Edits at the interface of a minibinder against an McjB-type domain

The target is the microcin J25-processing protein McjB C-terminal domain-containing protein from Sphingomonadaceae, and the chain used here may be only one domain of it. McjB proteins help process the precursor of the lasso peptide microcin J25.

Target sequence: MLHRAFCRSAGRLIAFLEHNRGGNSDGEKLKFPYSRLFPQNCCEGVSAIFSILLAEKYGLKDVAIIRGTDPGPYEHHFWVRAGGRIYDLTAQQFGGLEPVFGALEHPLAVKFSDQTERGETDAVDRDEIIALYHRDIIPF

The binder is a 67-residue minibinder, and its first version is the current lead until a mutant replaces it.

Starting binder sequence: SRLDEAVDKVIRRGSRGEYTPEQAEAIMNRLIAKAITEGAPPKFVGWVKRKKVPLVAYLKEEERLRQ

A model of the two together, with the target as the first chain:
Amino acid sequence: MLHRAFCRSAGRLIAFLEHNRGGNSDGEKLKFPYSRLFPQNCCEGVSAIFSILLAEKYGLKDVAIIRGTDPGPYEHHFWVRAGGRIYDLTAQQFGGLEPVFGALEHPLAVKFSDQTERGETDAVDRDEIIALYHRDIIPF
Amino acid sequence: SRLDEAVDKVIRRGSRGEYTPEQAEAIMNRLIAKAITEGAPPKFVGWVKRKKVPLVAYLKEEERLRQ
């Protein structure tokens, strides 16, 4: 079942990102916007990494990055829709939440109610992410 | 908005090392001024100001770590 495989890959990626942030500049295996602050402020980059690796490992075509906007304070948050399910590997930055692994609906959908699908982002270097995955540096 | 995307682009470029903290601050200040001049809602101007602070702080820490 693809959902279970995606959840295992998500868990491996989170563990990597937590470990990656703990190094100094020479210790970070992967640098991207706010990577040292994971899970804070890096939702776009993490969503991009997850989307790239889902496509690379599983051949998944049904993957999109979602940008949600909270119209109250005018704040944005990014997550992934993959195979009809929601994945949010940075949701834990919001108090009382856990990462979202394959939910049918995003727990924060009401808060970030204005949602758009985002196309390609340069928040990360696609070729770098793919190379690090094939070199077994990013577990997925 | 076009200004919304411009702010995101500055953050992405800055985090890739394209700007010093001083350059990033100057660019963000110009975006804030442009938003005000174009009559953007106060919430949007507030958002740009809130994005500037952590970007500049992050870039200053990146500089420190390289030394």

The site on the target has three neighboring parts. One is built around Y34, with K31, F32 and P33 before it and S35, R36 and L37 after it. The second combines the P71-G72-P73 loop with strand residues R67, Y74, E75 and H76. The third is an acidic edge, E44 and D122, beside A123. The site therefore offers aromatic surface, positive charge and negative charge in separate places.

The binder covers it with helices 1 and 3. On helix 1, D4 pairs with target R67 and hydrogen-bonds to Y74 and H76, I11 sits on Y34, R12 pairs with E44 and D122, and S15 rests on P33. On helix 3, K43 reaches the backbone of G72, F44 and W47 cover Y74, R50 pairs with E75, Y58 lies over Y34, R36 and L37, and E62 and L65 meet R36. The structures and the effects on binding all come from a structure prediction model scoring its own interfaces, not from experiments, so whether any of these designs really binds is unknown.

The first mutant carries R12D and W47K. Here's what the pair does to this binder: it is predicted to lower affinity by a large margin, so the current lead stays. R12 pairs with target E44 and D122, while W47 packs against Y74 and H76. In the mutant the model finds no dependable placement for either new residue. A likely factor is that D12 puts negative charge beside an acidic edge, though W47K may contribute as well.

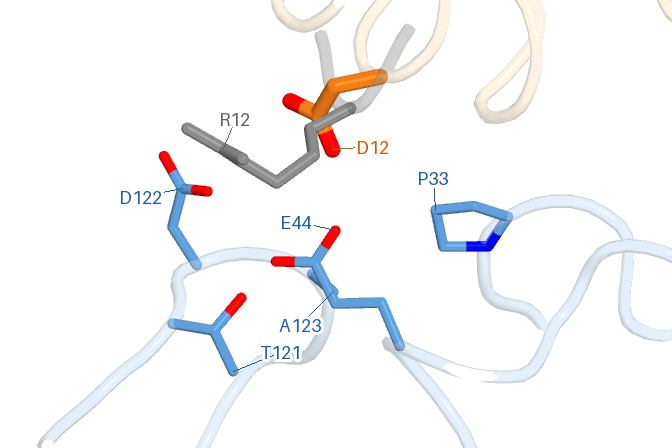
R12D, with the old side chain in gray, the new one in orange and target residues P33, E44, T121, D122 and A123 in blue. Only one of the repeated predictions is pictured each time, with dashes for its possible hydrogen bonds; only those that persist from model to model count as bonds in the text.

The next mutant combines E5D, W47E, Y58M and E62Q. Comment attached to this set: it seems to hurt binding badly, by the model's estimate, and it is dropped. In the current lead, E5 pairs with target R118, W47 covers Y74 and H76, Y58 covers Y34, R36 and L37, and E62 pairs with K31 and R36. No reliable docked arrangement remains. The loss of two aromatic side chains from an aromatic-rich surface probably matters, but the edits can't be separated.

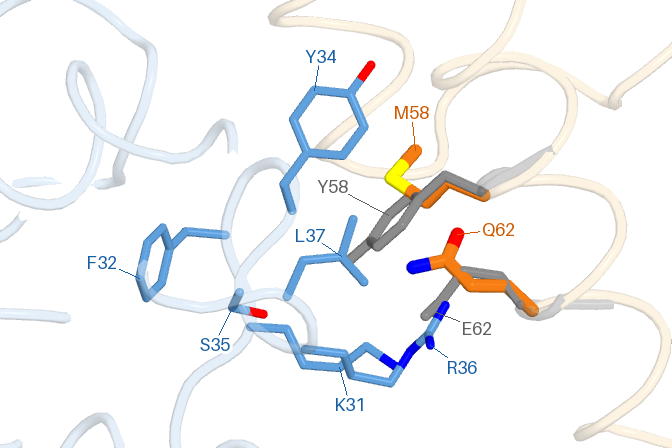
Y58M and E62Q laid onto the earlier design's pose, near target residues K31, F32, Y34, S35, R36 and L37.

P54A and L55I come together in the next mutant. The binder is altered by this pair, and its predicted grip on the target is thereby tightened. The mutant becomes the current lead, carrying A54 and I55. P54 only grazes target Y34 and N41, and A54 still grazes Y34. The backbone of residue 55 keeps its hydrogen bond to Y34, and the I55 side chain now packs on that ring too. This added nonpolar contact may help, but the two edits share the credit.

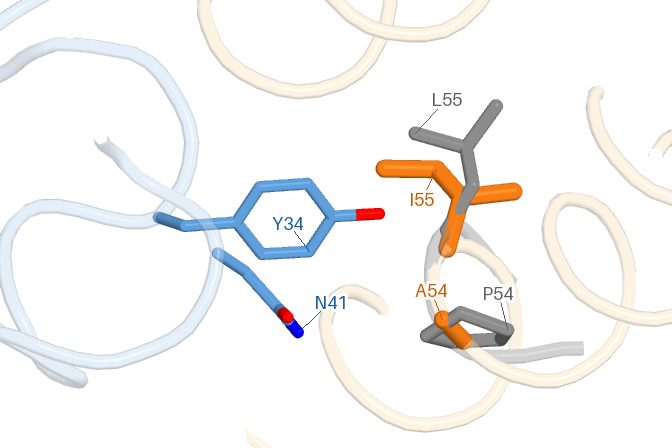
L55I and P54A, near target residues Y34 and N41.

R16I, K43I, W47M and L65Y follow. Here's what they do to this binder: together they are predicted to lower affinity sharply, and the current lead is kept. R16 has only slight contact with target D122 and A123. K43 hydrogen-bonds through its side chain to the backbone of G72, W47 packs on Y74, E75 and H76, and L65 packs on R36. The mutant has no trustworthy pose. I43 can't make the hydrogen bond that K43 makes, which may be part of the problem.

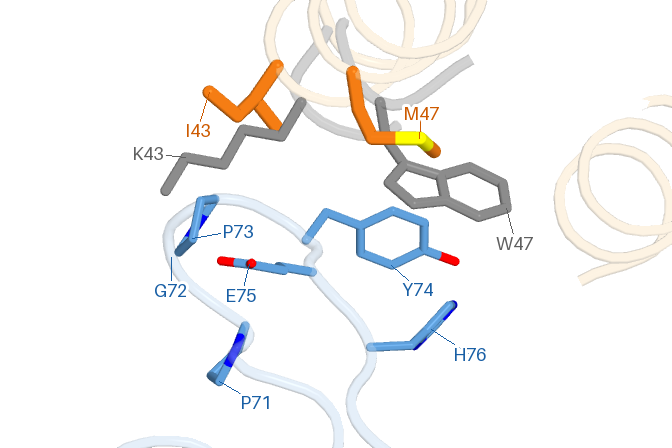
K43I and W47M, near target residues P71, G72, P73, Y74, E75 and H76.

S15A is tested alone. Comment attached to S15A: it seems to hurt binding, according to the model, and it is not kept. Both S15 and A15 pack on target P33, so the direct contact looks the same. Elsewhere, E62 loses its packing on R36. The contacts don't really explain the drop.

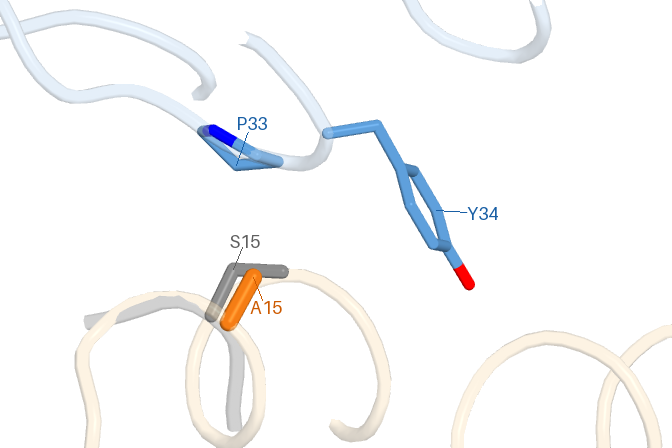
S15A, near target residues P33 and Y34.

Another mutant pairs R16H with I55F. The binder is altered by both, and its computed grip on the target is thereby loosened, so I55 stays in the current lead. R16 grazes target D122 and A123, whereas H16 grazes K31. F55 keeps the backbone hydrogen bond to Y34 and still packs on it, while I11 moves its packing from Y34 to P33. The larger F55 may disturb its surroundings, but the contacts don't settle it.

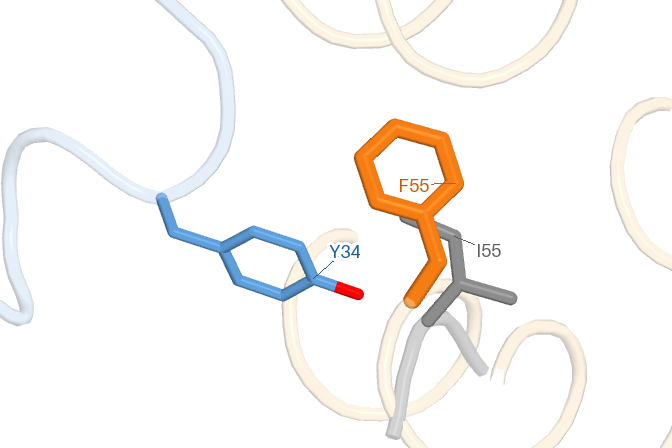
I55F, near target residue Y34.

D8Y, R12I, W47K and L65E come next. Here's what the set does to this binder: it is expected to lower affinity, and none of it is carried forward. Y8 gains a hydrogen bond to target E44, where D8 had been an unfavorable like-charge neighbor, and E65 forms a salt bridge with R36. I12, however, gives up the salt bridges to E44 and D122, and K47 keeps only part of W47's contacts. D4 also loses its links to R67, Y74 and H76, and that lost network plausibly outweighs the gains.

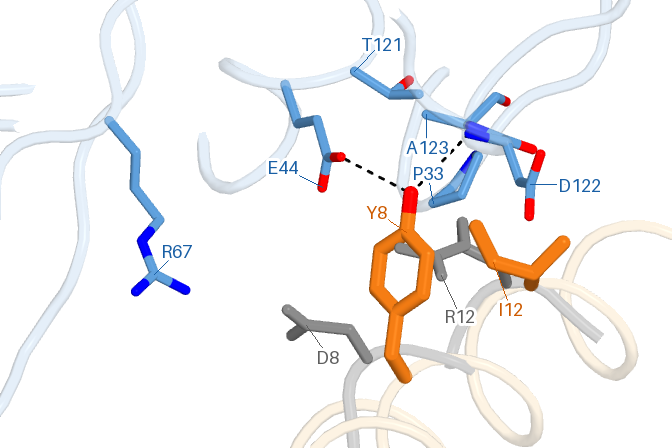
R12I and D8Y, near target residues P33, E44, R67, T121, D122 and A123.

The following mutant has Y58M and E62I. Comment attached to the pair: it seems to hurt binding severely in the prediction, and it is rejected. Y58 packs on target Y34, R36 and L37, and its backbone hydrogen-bonds to R36. E62 packs on R36 and pairs with its charge. The model can't place the mutant with any assurance. I62 has no charge to offer R36, a reasonable partial explanation, though Y58M changes at the same time.

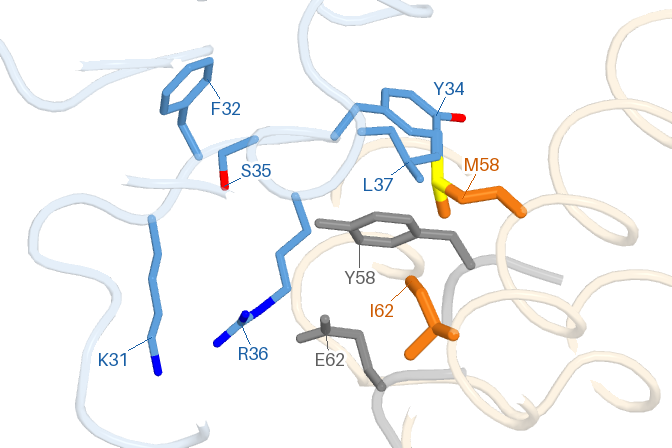
Y58M and E62I, near target residues K31, F32, Y34, S35, R36 and L37.

E38R is a single edit on helix 2. The binder is altered by it, yet its predicted grip on the target is kept about as it was, and the current lead retains E38. Neither side chain has a lasting contact with the target. Small shifts elsewhere, with Y58 gaining a hydrogen bond to the backbone of target S35 and R12 losing its packing on P33, seem to leave the balance alone.

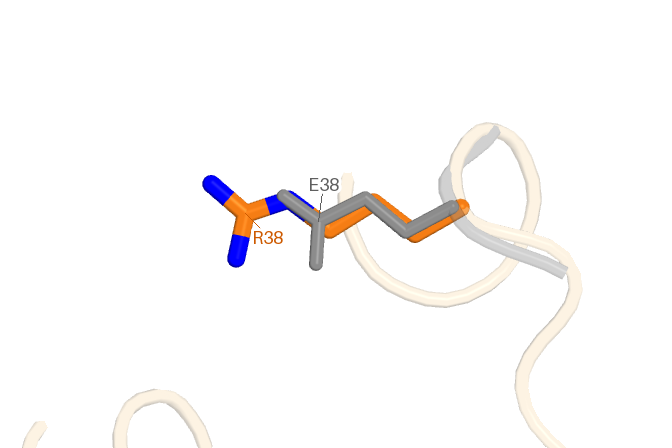
E38R, with no target residue close enough to be drawn.

R16H, K43F, E61D and E62R are made together. Here's what they do to this binder: they are predicted to lower affinity, and the current lead stands. F43 packs on target Y74 but gives up K43's hydrogen bond to the G72 backbone. D61 loses E61's packing on R36. R62 pairs with E28, but it also places positive charge near K31 and R36, where E62 had paired with R36. That repulsion may contribute, alongside the other changes.

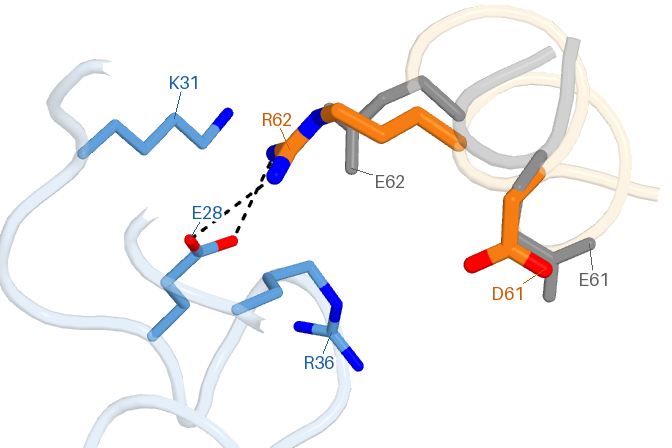
E62R and E61D, near target residues E28, K31 and R36.

D4Y, I11V, W47H and Y58E form the next mutant. Comment attached to this set: it seems, on the model's reading, to hurt binding greatly, and it is set aside. D4 pairs with target R67 and hydrogen-bonds to Y74 and H76. I11 packs on Y34, W47 on Y74, E75 and H76, and Y58 on Y34, R36 and L37. No convincing complex is produced. Y4 lacks the negative charge that D4 offers R67, one likely cost among several.

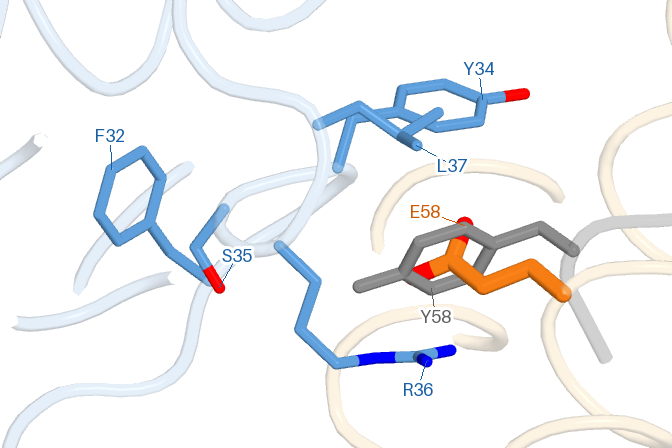
Y58E, near target residues F32, Y34, S35, R36 and L37.

The next mutant contains D4E, S15A, E38R and I55L. The binder is altered by all four, and its modelled grip on the target is thereby tightened. The current lead now carries E4, A15, R38 and L55, along with A54 from before. E4 keeps D4's salt bridge to target R67 and hydrogen bonds to Y74 and H76, and adds packing on Y74. A15 touches Y34 as well as P33, L55 only grazes Y34, and K51 gains a salt bridge with E75. The longer acid at position 4 may help, but the gain belongs to the set. S15A alone looked harmful earlier and E38R alone looked neutral.

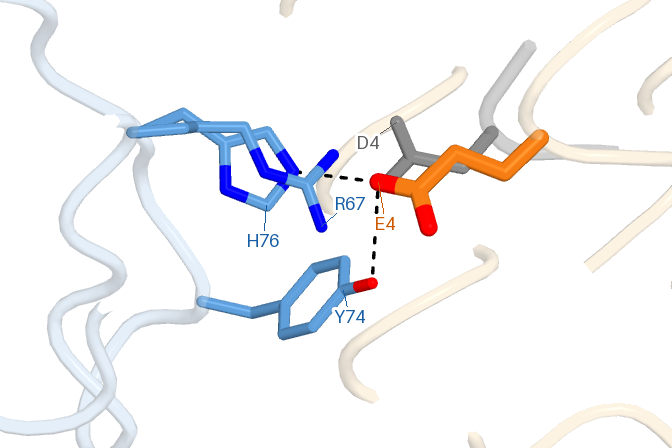
D4E, near target residues R67, Y74 and H76.

R12F, A15G, K43I and E62G are then combined. Here's what they do to this binder: they are predicted to keep affinity about unchanged, so the current lead is not replaced. F12 loses R12's salt bridges but packs on target E44, D122 and A123. G15 has only slight contact with P33, I43 packs on P73 and Y74, and G62 loses E62's salt bridges to K31 and R36. Y58 and L55 gain hydrogen bonds near Y34. New packing may offset lost charge pairs, though harmful and helpful edits could be hidden in the total.

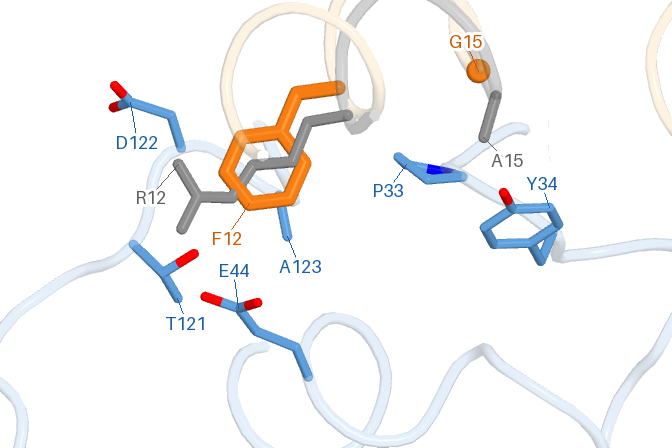
R12F and A15G, near target residues P33, Y34, E44, T121, D122 and A123.

E4D and A15I make up another mutant. Comment attached to the pair: it seems to hurt binding heavily in the computation, and E4 and A15 remain. E4 holds target R67, Y74 and H76, while A15 packs on P33 and Y34. The pose is no longer dependable. D4 served in earlier leads, so the bulk of I15 is a natural suspect, but the pair doesn't isolate it.

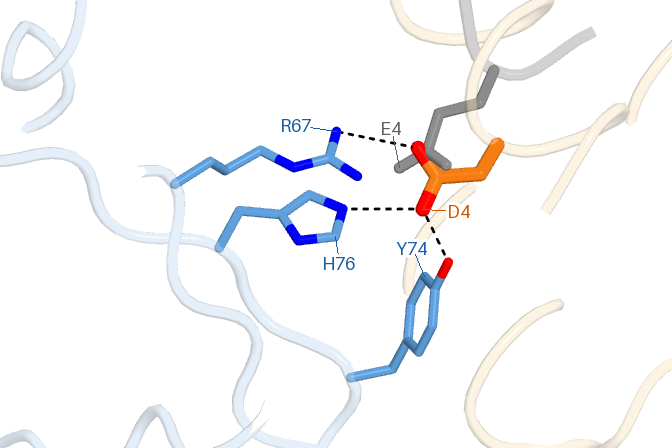
E4D, near target residues R67, Y74 and H76.

A15S is next joined by L65T. The binder is altered by both, and its predicted grip on the target is thereby loosened a great deal, so neither is kept. S15 still packs on target P33 but loses Y34. T65 merely grazes R36, where L65 packed firmly. The smaller, more polar T65 may cover R36 less well, though A15S could share the blame.

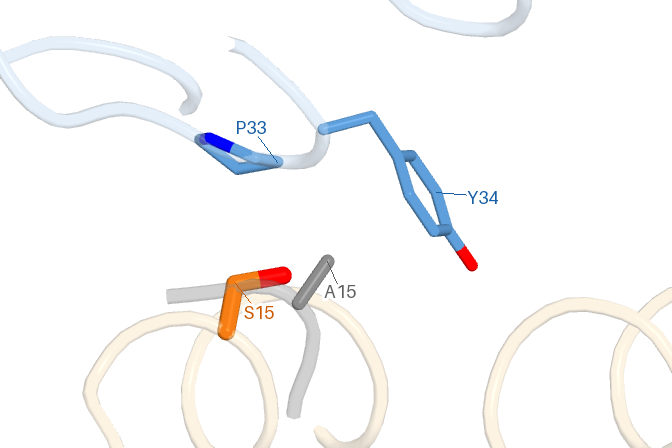
A15S, near target residues P33 and Y34.

G14A stands alone. Here's what G14A does to this binder: it is predicted to raise affinity, and A14 joins the current lead. Neither G14 nor A14 has a steady contact with the target, so the benefit must be indirect. Alanine favors a helix more than glycine does, and a steadier helix 1 could present its neighbors better. Around it, I11 adds packing on P33, and the backbone of L55 regains its hydrogen bond to Y34.

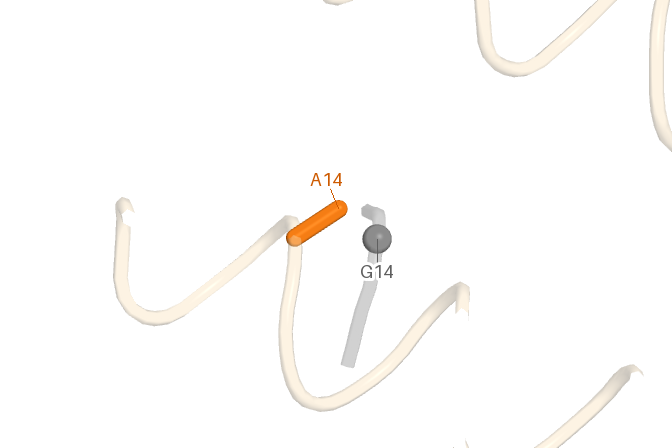
G14A, with no target residue close enough to be drawn.

L55N is also tested alone. Comment attached to L55N: it seems to hurt binding strongly, as far as the model can tell, and L55 stays. The backbone of L55 hydrogen-bonds to target Y34, whereas N55 makes a side-chain hydrogen bond to the same residue. I11 loses its packing on P33, and Y58 loses a hydrogen bond to the R36 backbone. A polar side chain probably suits this spot poorly, even with a hydrogen bond of its own.

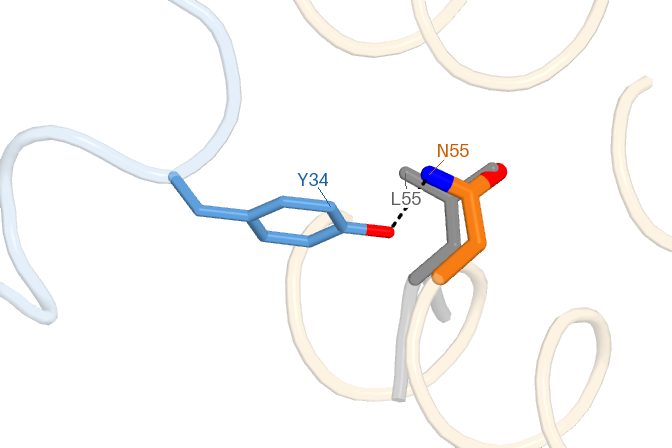
L55N, near target residue Y34.

E4Q, D8E, A15E and W47F are introduced together. The binder is altered by the set, and its computed grip on the target is thereby loosened drastically. The current lead is unchanged. E4 pairs with target R67, A15 packs on F32 and P33, and W47 packs on Y74 and H76, while D8 has no steady contact. The mutant gives no pose worth trusting. Q4 can't supply the charge that E4 offers R67, which may be one cause among the four edits.

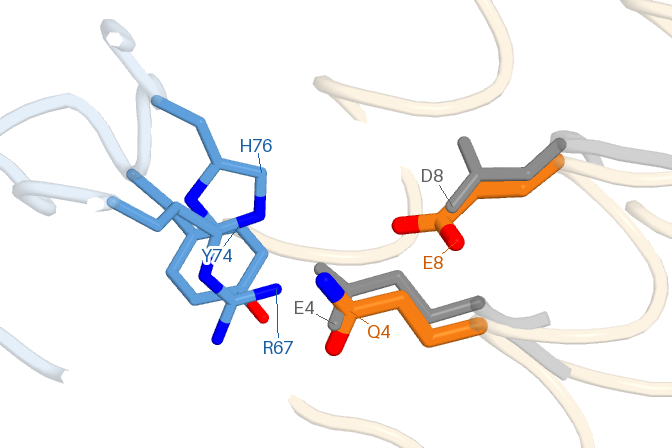
E4Q and D8E laid onto the earlier design's pose, near target residues R67, Y74 and H76.

E62W and L65I share a mutant. Here's what they do to this binder: they are predicted to lower affinity a great deal, and both are discarded. E62 pairs with target R36 despite sitting near the like-charged E28, and L65 packs on R36. W62 packs on S25, K31 and R36, while I65 packs on N24 instead. The added tryptophan contact apparently doesn't make up for the lost charge pair and the shifted packing, though the two edits can't be told apart.

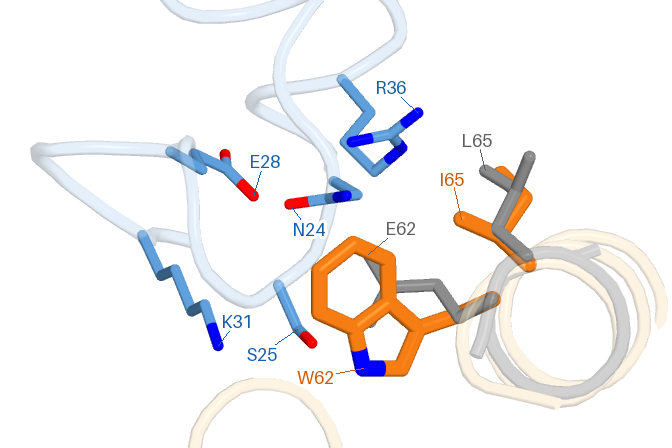
E62W and L65I, near target residues N24, S25, E28, K31 and R36.

The best design is therefore the G14A mutant. It differs from the starting binder by D4E, G14A, S15A, E38R and P54A, with L55 back to its original identity, and its predicted binding is far better than the start's.

Final binder sequence: SRLEEAVDKVIRRAARGEYTPEQAEAIMNRLIAKAITRGAPPKFVGWVKRKKVALVAYLKEEERLRQ

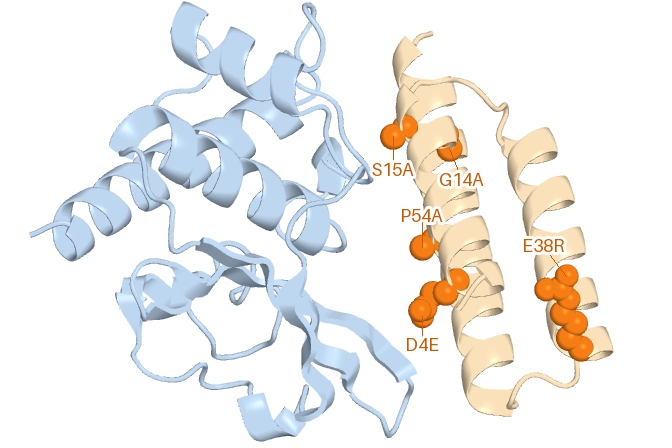
The whole final complex, with the target in pale blue, the binder in pale orange and the side chains that differ from the start as orange spheres.

What this target wants, as far as the predictions favor anything, is a binder that matches each part of the site with its own chemistry. Facing R67, Y74 and H76, position 4 favors an acid, with glutamate in the best design; the sets that put tyrosine or glutamine there fare badly. Beside Y74 and H76, W47 is worth keeping, since every set that replaces it loses, though it is never tested alone. K43 and R50 complete this side through the loop backbone and E75, but K43 is not strictly required, because one set containing K43I holds steady.

Around Y34, position 55 favors a nonpolar side chain of moderate size. Leucine and isoleucine both appear in leads, and asparagine alone is clearly unfavorable. Y58 looks valuable over Y34, R36 and L37, again with only combined edits as evidence. Position 15 faces P33 and seems to want something small, but the choice between serine and alanine depends on the background. Near R36, an acid at position 62 and leucine at 65 are the safer choices, although one set with G62 is tolerated.

At the acidic edge, R12 suits E44 and D122. Phenylalanine is tolerated there in one set, while aspartate appears in a set that fails badly. Away from the contacts, G14A shows that a residue that never touches the target can still matter. The main things to avoid are charge that repels its neighbor, polar groups at position 55 and several changes at once to the aromatic and charged anchors.